Student: What surface does this minibinder cover on its target, a RidA family protein from Rhizobium mongolense?

The target sequence is: MRMHTRRNPSGNEPATYSQGIEVLGGGRTLYISGQIGVDEVGNILPGIAAQSDAVFINLQAVLKEAGMTFENLVKTTVFLTNRDDFPTFAEIRKAHLEHAKPSSTLVIVSGLVRPDLLVEVEGVAVASS

The starting binder, 83 residues long, is: MSAAEKEALYNRYSMEVAEFVAELQEKGLDPLTRSEFSELYRLIEEAVEAAEVSPAAEARGMRRARRYRERLLREREEEARRR

This is the structural model for those sequences.
């Protein structure tokens, strides 16, 4: 059973996120630390496409640890360091999250903890049990 | 090749990984693990570096990456039939 319902105004249903998500009751809530574009051994991958893929693979791994999937995501917050990277990030996000459609915030920031990090994504997920 | 040209190759081949992720989701198959993703990307990095040598070396590198992806798909399809 889903613990959340997508709430989009009529005629305003984005392809890769929801305008709002209502959480309907008690259950489990997972707060997911910002994931960055590193491989399984911690090396920062080159370029926005590789880092974006890695971010979503890393998010998925945290979700799996909680017995959850991307369908459980209700919120993501995206930090990009370069506005020109948005189209590439958005295409890769769509491939990973299109089915899930969490509510989302994306901002351009002056930098992340390391200068070669281009993207970071944090999230919130919910499940019935 | 220039840094911009290498980045464009990485981006192009990264889209193939994203497309594979979408295929797994559409088929209801197990998602990529971190280890599998890392190996796919290692092979892509080898192919992009091989492009400095020749288009043929690049193509051989990408064939290895695509063969690994095909194996991952076959394994998942076989597992799904057993469930």
């Amino acid at each position: 059973m889903r613990m959340h319902t997508r709430r989009n105004p009529s005629g305003n249903e984005p392809a890769t996120y929801s305008q709002g998500i209502e959480v309907l009751g008690g259950g489990r809530t997972l707060y997911i630390s910002g994931q960055i574009g590193v491989d399984e051994v911690g090396n920062i991958l080159p370029g926005i496409a590789a880092q974006s893929d890695a971010v979503f693979i890393n998010l998925q791994a945290v979700l799996k640890e909680a017995g959850m999937t991307f369908e459980n995501l209700v919120k993501t917050t995206v930090f990009l360091t370069n506005r020109d990277d948005f189209p590439t990030f958005a295409e890769i996000r769509k491939a990973h999250l299109e089915h899930a459609k969490p509510s989302s915030t994306l901002v351009i920031v002056s930098g992340l903890v390391r200068p070669d990090l281009l993207v970071e994504v944090e999230g919130v997920a919910v499940a019935s049990s | 090749m220039s840094a911009a040209e290498k980045e464009a190759l990485y981006n192009r081949y990264s889209m193939e990984v994203a497309e594979f992720v979408a295929e797994l989701q559409e088929k209801g198959l197990d998602p990529l693990t971190r280890s599998e993703f890392s190996e796919l990307y290692r092979l892509i990095e080898e192919a992009v570096e091989a492009a400095e040598v020749s288009p043929a070396a690049e193509a051989r590198g990408m064939r290895r990456a695509r063969r690994y992806r095909e194996r991952l798909l076959r394994e998942r399809e076989e597992e799904a039939r057993r469930r």

Tutor: It covers a mostly helical surface, spanning target Ala49 to Ala61 and Thr88 to His96, plus nearby loops. Alanines and isoleucines offer nonpolar patches among acidic residues such as Glu40, Asp53 and Glu91. The binder meets them with helix 1, helix 2 and the loop between. Nothing here is measured in a lab: structures and outcomes alike are computed. Every change is in the binder, and each mutant is compared with the parent, the best design so far.

Student: In helix 1, binder Ala22 grazes target Ala95; in helix 2, binder Ser38 hydrogen-bonds to the backbone of target Glu40. True or false: with A22G/S38T, the binder no longer binds as well as the parent.

Tutor: False; it is predicted to bind about as well, and the parent stays. Thr38 keeps the bond and rests against target Asp39 and Glu40, binder Ser35 also bonds to that glutamate, and Gly22 makes little contact. The added contacts bring no clear net gain.

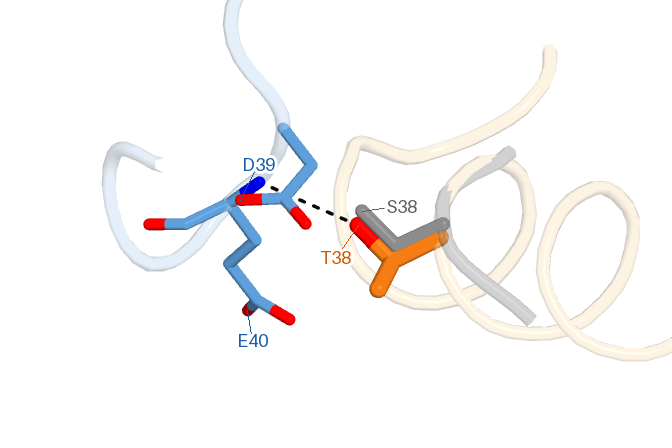
S38T is shown with the old side chain in gray, the new one in orange, and target Asp39 and Glu40 in blue. In every panel, a dashed line is a polar contact in that particular model; the text goes by what most predictions agree on, which may be fewer bonds.

Student: Binder Ser14, in helix 1, sits against target Ala49. Could S14T give a tighter hold?

Tutor: No, the predicted hold is looser. Thr14 only brushes target Ala49, Ala50 and Asp53, although binder Tyr10 gains contact with target Ala50. The extra methyl group probably fits poorly so near the target helix.

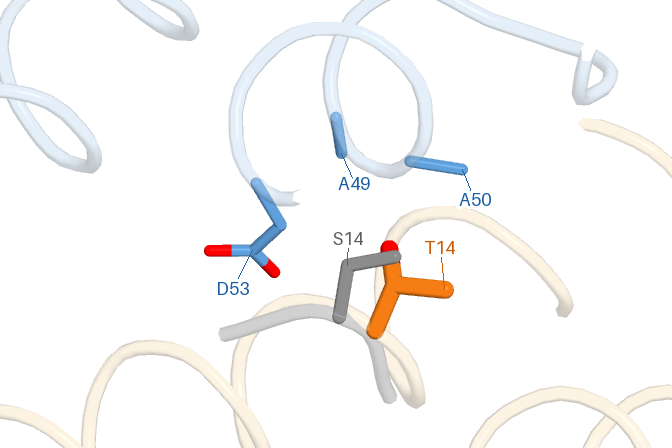
S14T is shown beside target Ala49, Ala50 and Asp53.

Student: Binder Asn11, in helix 1, also touches target Ala49. Explain briefly how N11Y changes binding.

Tutor: It boosts predicted binding, and this mutant becomes the parent. Tyr11 lies against target Thr88 and hydrogen-bonds to target Glu91, while binder Val17 now meets target Asp53. The ring likely supplies the reach to place a hydroxyl at the other target helix.

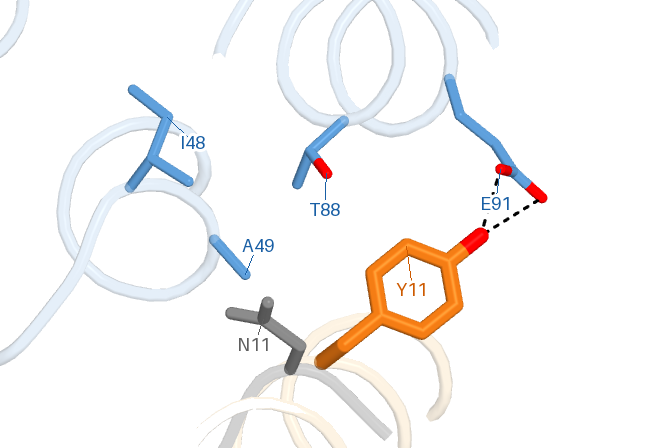
N11Y is shown with target Ile48, Ala49, Thr88 and Glu91.

Student: Binder Glu7, in helix 1, has no lasting contact with the target. True or false: E7Q weakens binding.

Tutor: False; modelled binding is about the same, so the parent stays. Gln7 merely skims target Pro46 and Gly47, and binder Glu26 comes near the like-charged target Glu98. Position 7 seems too peripheral for its charge to matter much.

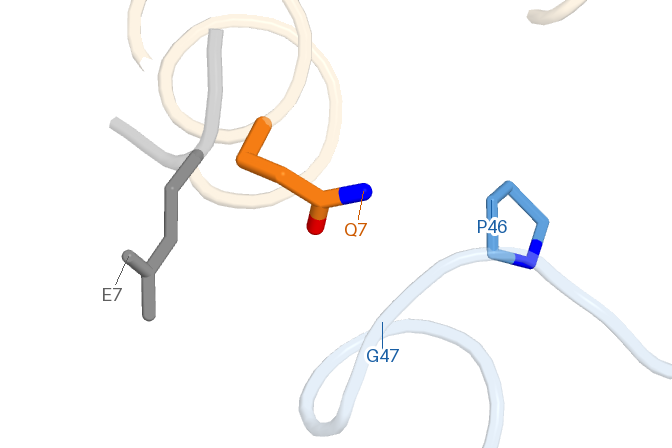
E7Q is shown near target Pro46 and Gly47.

Student: Binder Phe37, in helix 2, nestles among target Leu45, Asp53, Ala54 and Ile57. Could F37L tighten the hold?

Tutor: No, a looser hold is expected. Leu37 misses target Leu45 while keeping the others. Among shifts elsewhere, binder Ser14 loses its contact with target Ala49 and a hydrogen bond it makes in the parent to the backbone of target Ala50. Leucine probably fills this patch less completely than the ring.

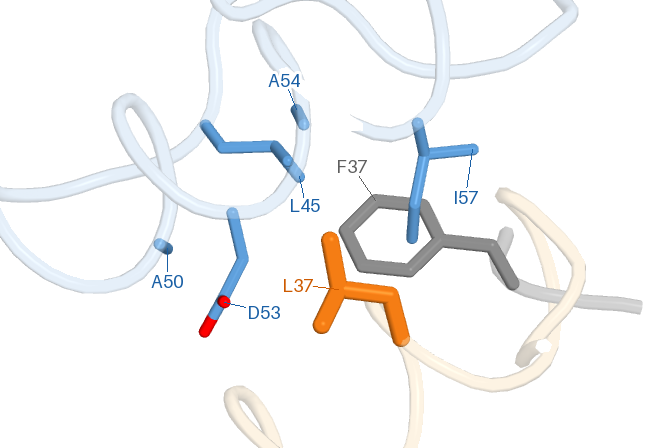
F37L is shown among target Leu45, Asp53, Ala54 and Ile57.

Student: Binder Gln25, in helix 1, lightly touches target Phe70, His96 and Glu98. Binder Arg34, in helix 2, lies along target Glu40, Ile57 and Ala61 and hydrogen-bonds to Asn58. What does Q25K/R34L do to binding?

Tutor: It erodes predicted binding severely. The mutant cannot be placed reliably on the target, so its contacts are unknown. Losing a positive charge near target Glu40 may hurt, but either change could be responsible.

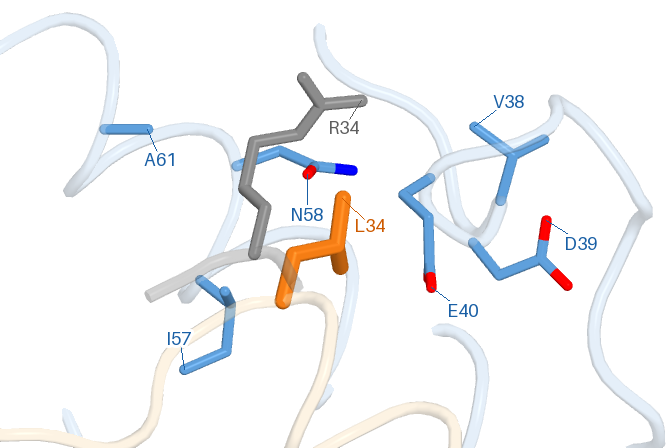
R34L is shown with target Glu40, Ile57, Asn58 and Ala61.

Student: Binder Ser14 touches target Ala49 and bonds to the Ala50 backbone, while Leu32, in the binder's loop, leans on target Ile57. True or false: S14Q/L32F binds less well than the parent.

Tutor: True, far less well in the prediction, with no dependable bound arrangement. Glutamine may be too big where even threonine fares poorly, though the phenylalanine could contribute too.

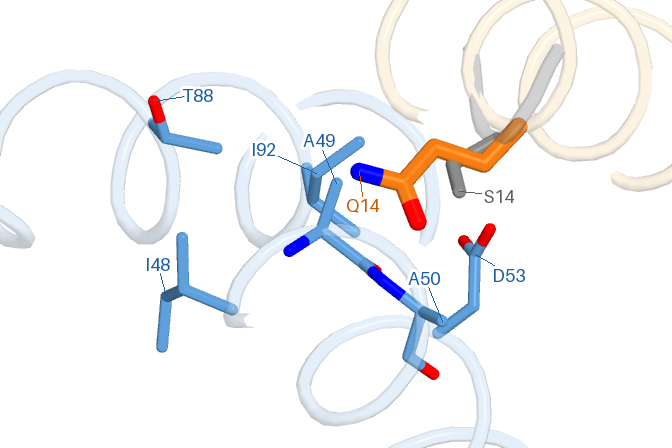
S14Q is laid onto the parent's pose, near target Ala49, Ala50, Asp53 and Ile92.

Student: Binder Gln25 has only those glancing contacts with target Phe70, His96 and Glu98. Could Q25N give a firmer grip?

Tutor: Yes, the computed grip is firmer, and Q25N joins N11Y in the parent. Asn25 hydrogen-bonds to the backbone of target Ala95. Being one carbon shorter apparently puts its amide in a better position.

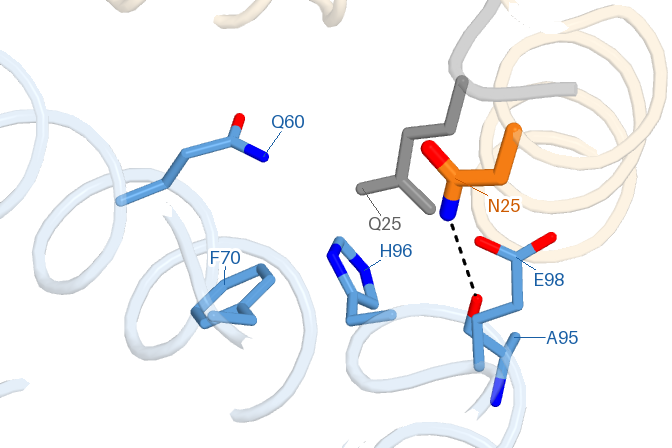
Q25N is shown with target Phe70, Ala95, His96 and Glu98.

Student: Binder Ser14 now contacts target Ala49 and Ala50, still bonding to the latter's backbone. How does S14V affect binding?

Tutor: It sharply erodes modelled binding. Val14 touches both alanines but has no hydroxyl for the bond. Binder Val17, Ala18 and Leu32 lose contacts too, although binder Tyr41 gains a bond to target Asp53. Together with the milder loss from threonine, this suggests that both small size and the hydroxyl matter.

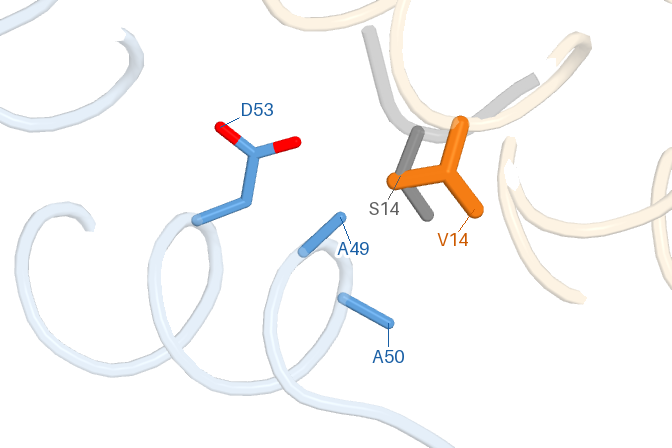
S14V is shown beside target Ala49, Ala50 and Asp53.

Student: Binder Val21, in helix 1, rests on target His96. True or false: with V21M, binding falls below the parent's.

Tutor: True, it is predicted to bind less well. Met21 keeps target His96 and adds Asp53 and Ile57, so the contacts do not explain the loss.

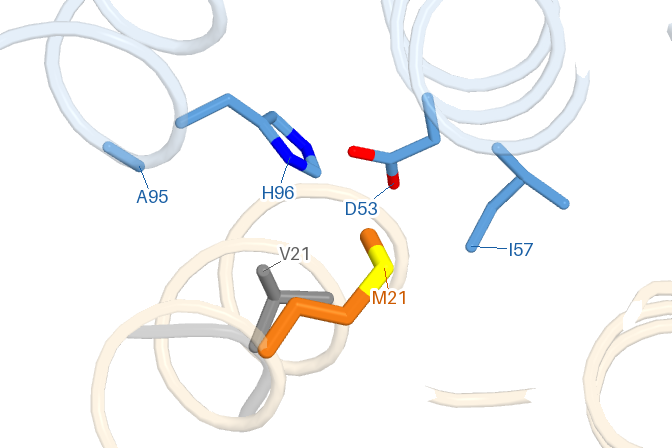
V21M is shown with target Asp53, Ile57 and His96.

Student: Binder Met15, in helix 1, lies against target Glu91 and Ile92. Could M15R strengthen the hold?

Tutor: No, the modelled hold loosens. Arg15 hardly reaches either residue, and binder Ala18 and Ala22 lose their contacts with target Ile92 and Ala95. Despite the nearby glutamate, this spot seems to favor nonpolar packing over a positive charge.

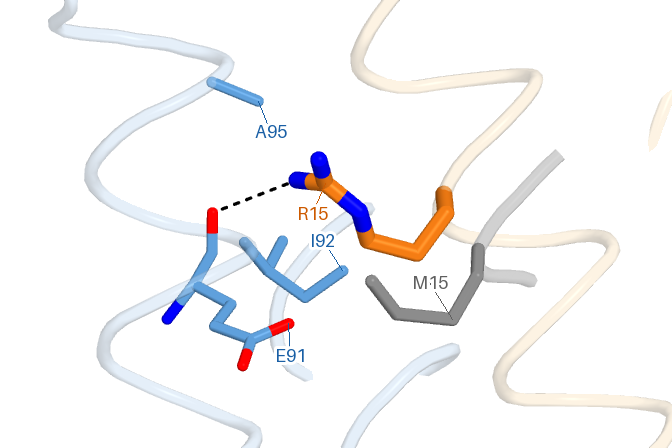
M15R is shown near target Glu91, Ile92 and Ala95.

Student: Return to binder Phe37, among target Leu45, Asp53, Ala54 and Ile57. Explain how F37R changes binding.

Tutor: It greatly erodes predicted binding, and no trustworthy placement emerges. Burying a charge in this largely nonpolar patch is probably costly, even with target Asp53 close by.

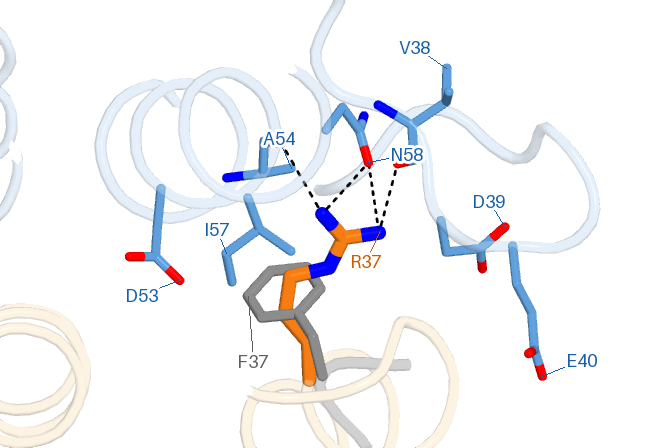
F37R is shown with target Glu40, Asp53, Ala54 and Ile57.

Student: Binder Met15 contacts target Glu91 and Ile92, and binder Leu32 contacts target Ile57. True or false: M15E/L32K no longer matches the parent's binding.

Tutor: True; it is expected to bind far less well, and how it sits is uncertain. Both changes replace nonpolar side chains with charged ones, and Glu15 might repel target Glu91, but their effects cannot be separated.

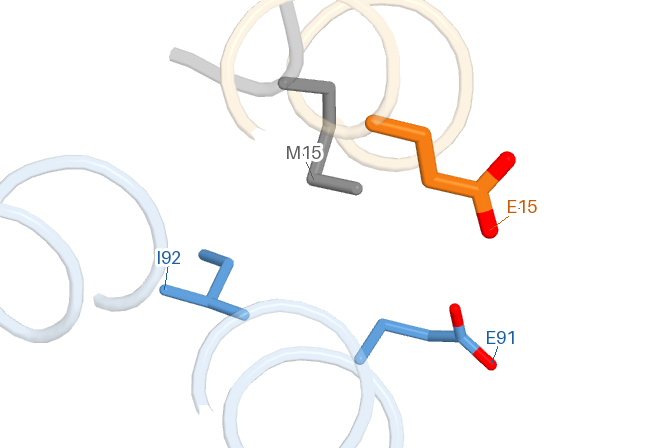
M15E is shown beside target Glu91 and Ile92.

Student: Binder Arg34 touches target Glu40, Ile57 and Ala61 and bonds to Asn58. Its helix 2 neighbor Ser35 grazes target Glu40. Could R34N/S35R hold the target more tightly?

Tutor: No, the predicted hold is much looser. Asn34 keeps target Ile57 and the Asn58 bond but loses Glu40 and Ala61, while Arg35 scarcely meets target Glu40. Shortening residue 34 and moving the charge next door may be the trouble, though neither change is tested alone.

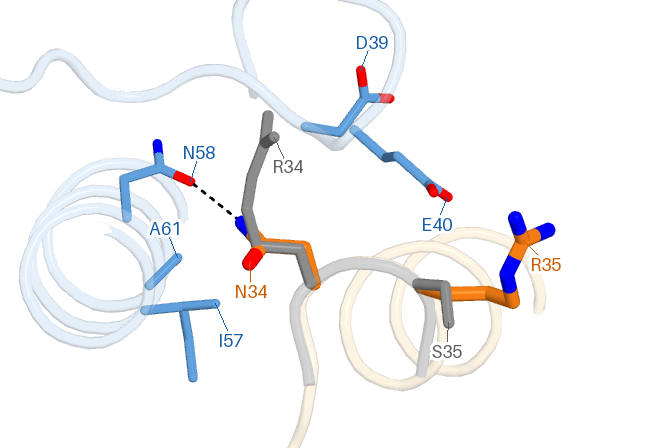
R34N/S35R is shown with target Glu40, Ile57, Asn58 and Ala61.

Student: Binder Arg34 has those same contacts in the parent, and binder Tyr41, in helix 2, touches target Ala50. How does R34K/Y41F alter binding?

Tutor: It boosts computed binding, and both changes enter the parent. Lys34 keeps only target Ile57, Phe41 covers target Leu45, Pro46 and Ala50, and the backbone of binder Leu32 bonds to target Gln60. Without its hydroxyl, the ring may settle better on that nonpolar patch, while lysine preserves a long, positive side chain. Neither change can take the credit alone.

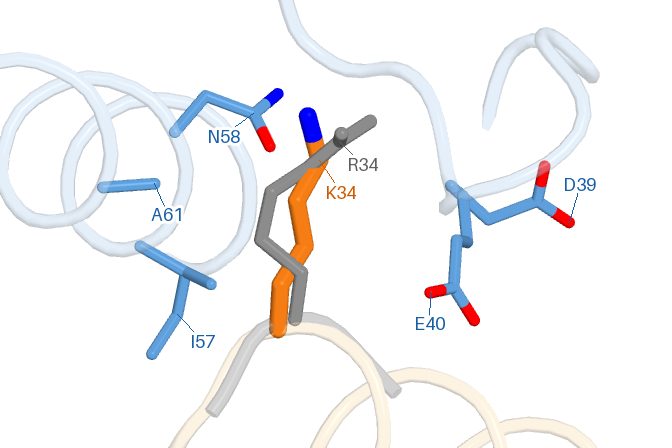
R34K is shown with target Glu40, Ile57, Asn58 and Ala61.

Student: Binder Val17, in helix 1, sits against target Asp53. True or false: V17W binds less well than the parent.

Tutor: True, predicted binding is far weaker, with no reliable bound structure. Tryptophan is probably too bulky for the space between the helices.

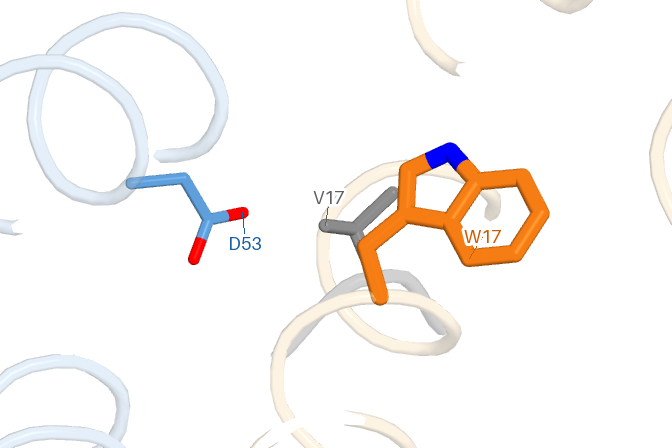
V17W is shown beside target Asp53.

Student: Which design comes out best?

Tutor: The one carrying N11Y/Q25N/R34K/Y41F. It is predicted to bind far better than the starting binder, and its interface is modelled with confidence.

Its sequence is: MSAAEKEALYYRYSMEVAEFVAELNEKGLDPLTKSEFSELFRLIEEAVEAAEVSPAAEARGMRRARRYRERLLREREEEARRR

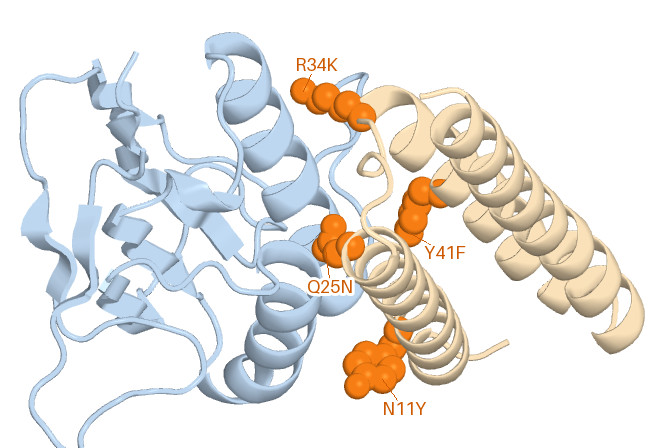
The whole final complex is shown with the target pale blue, the binder pale orange, and the side chains that differ from the start as orange spheres.

Student: So what does this target want from a binder?

Tutor: Along binder helix 1, the predictions favor compact residues in the middle: Ser14 bonding to the backbone of target Ala50, Val17 against target Asp53, and Val21 against target His96. Around them, they favor aromatic Tyr11 across target Ala49 and Thr88, nonpolar Met15 on target Glu91 and Ile92, and the short amide of Asn25 at the backbone of target Ala95.

On helix 2, they favor the ring of Phe37 between target Leu45 and Ile57. Lys34 on target Ile57 and Phe41 over target Leu45, Pro46 and Ala50 are favored as a pair. Binder Leu32 also meets target Ile57, though its own importance is never isolated.

The predictions argue against branching at binder position 14, extra bulk at 17 or 21, a smaller side chain at 37, and charge at 15 or 37. Although this surface carries several acidic residues, it appears to reward snug nonpolar packing and well-placed hydrogen bonds to its backbone more than added positive charge.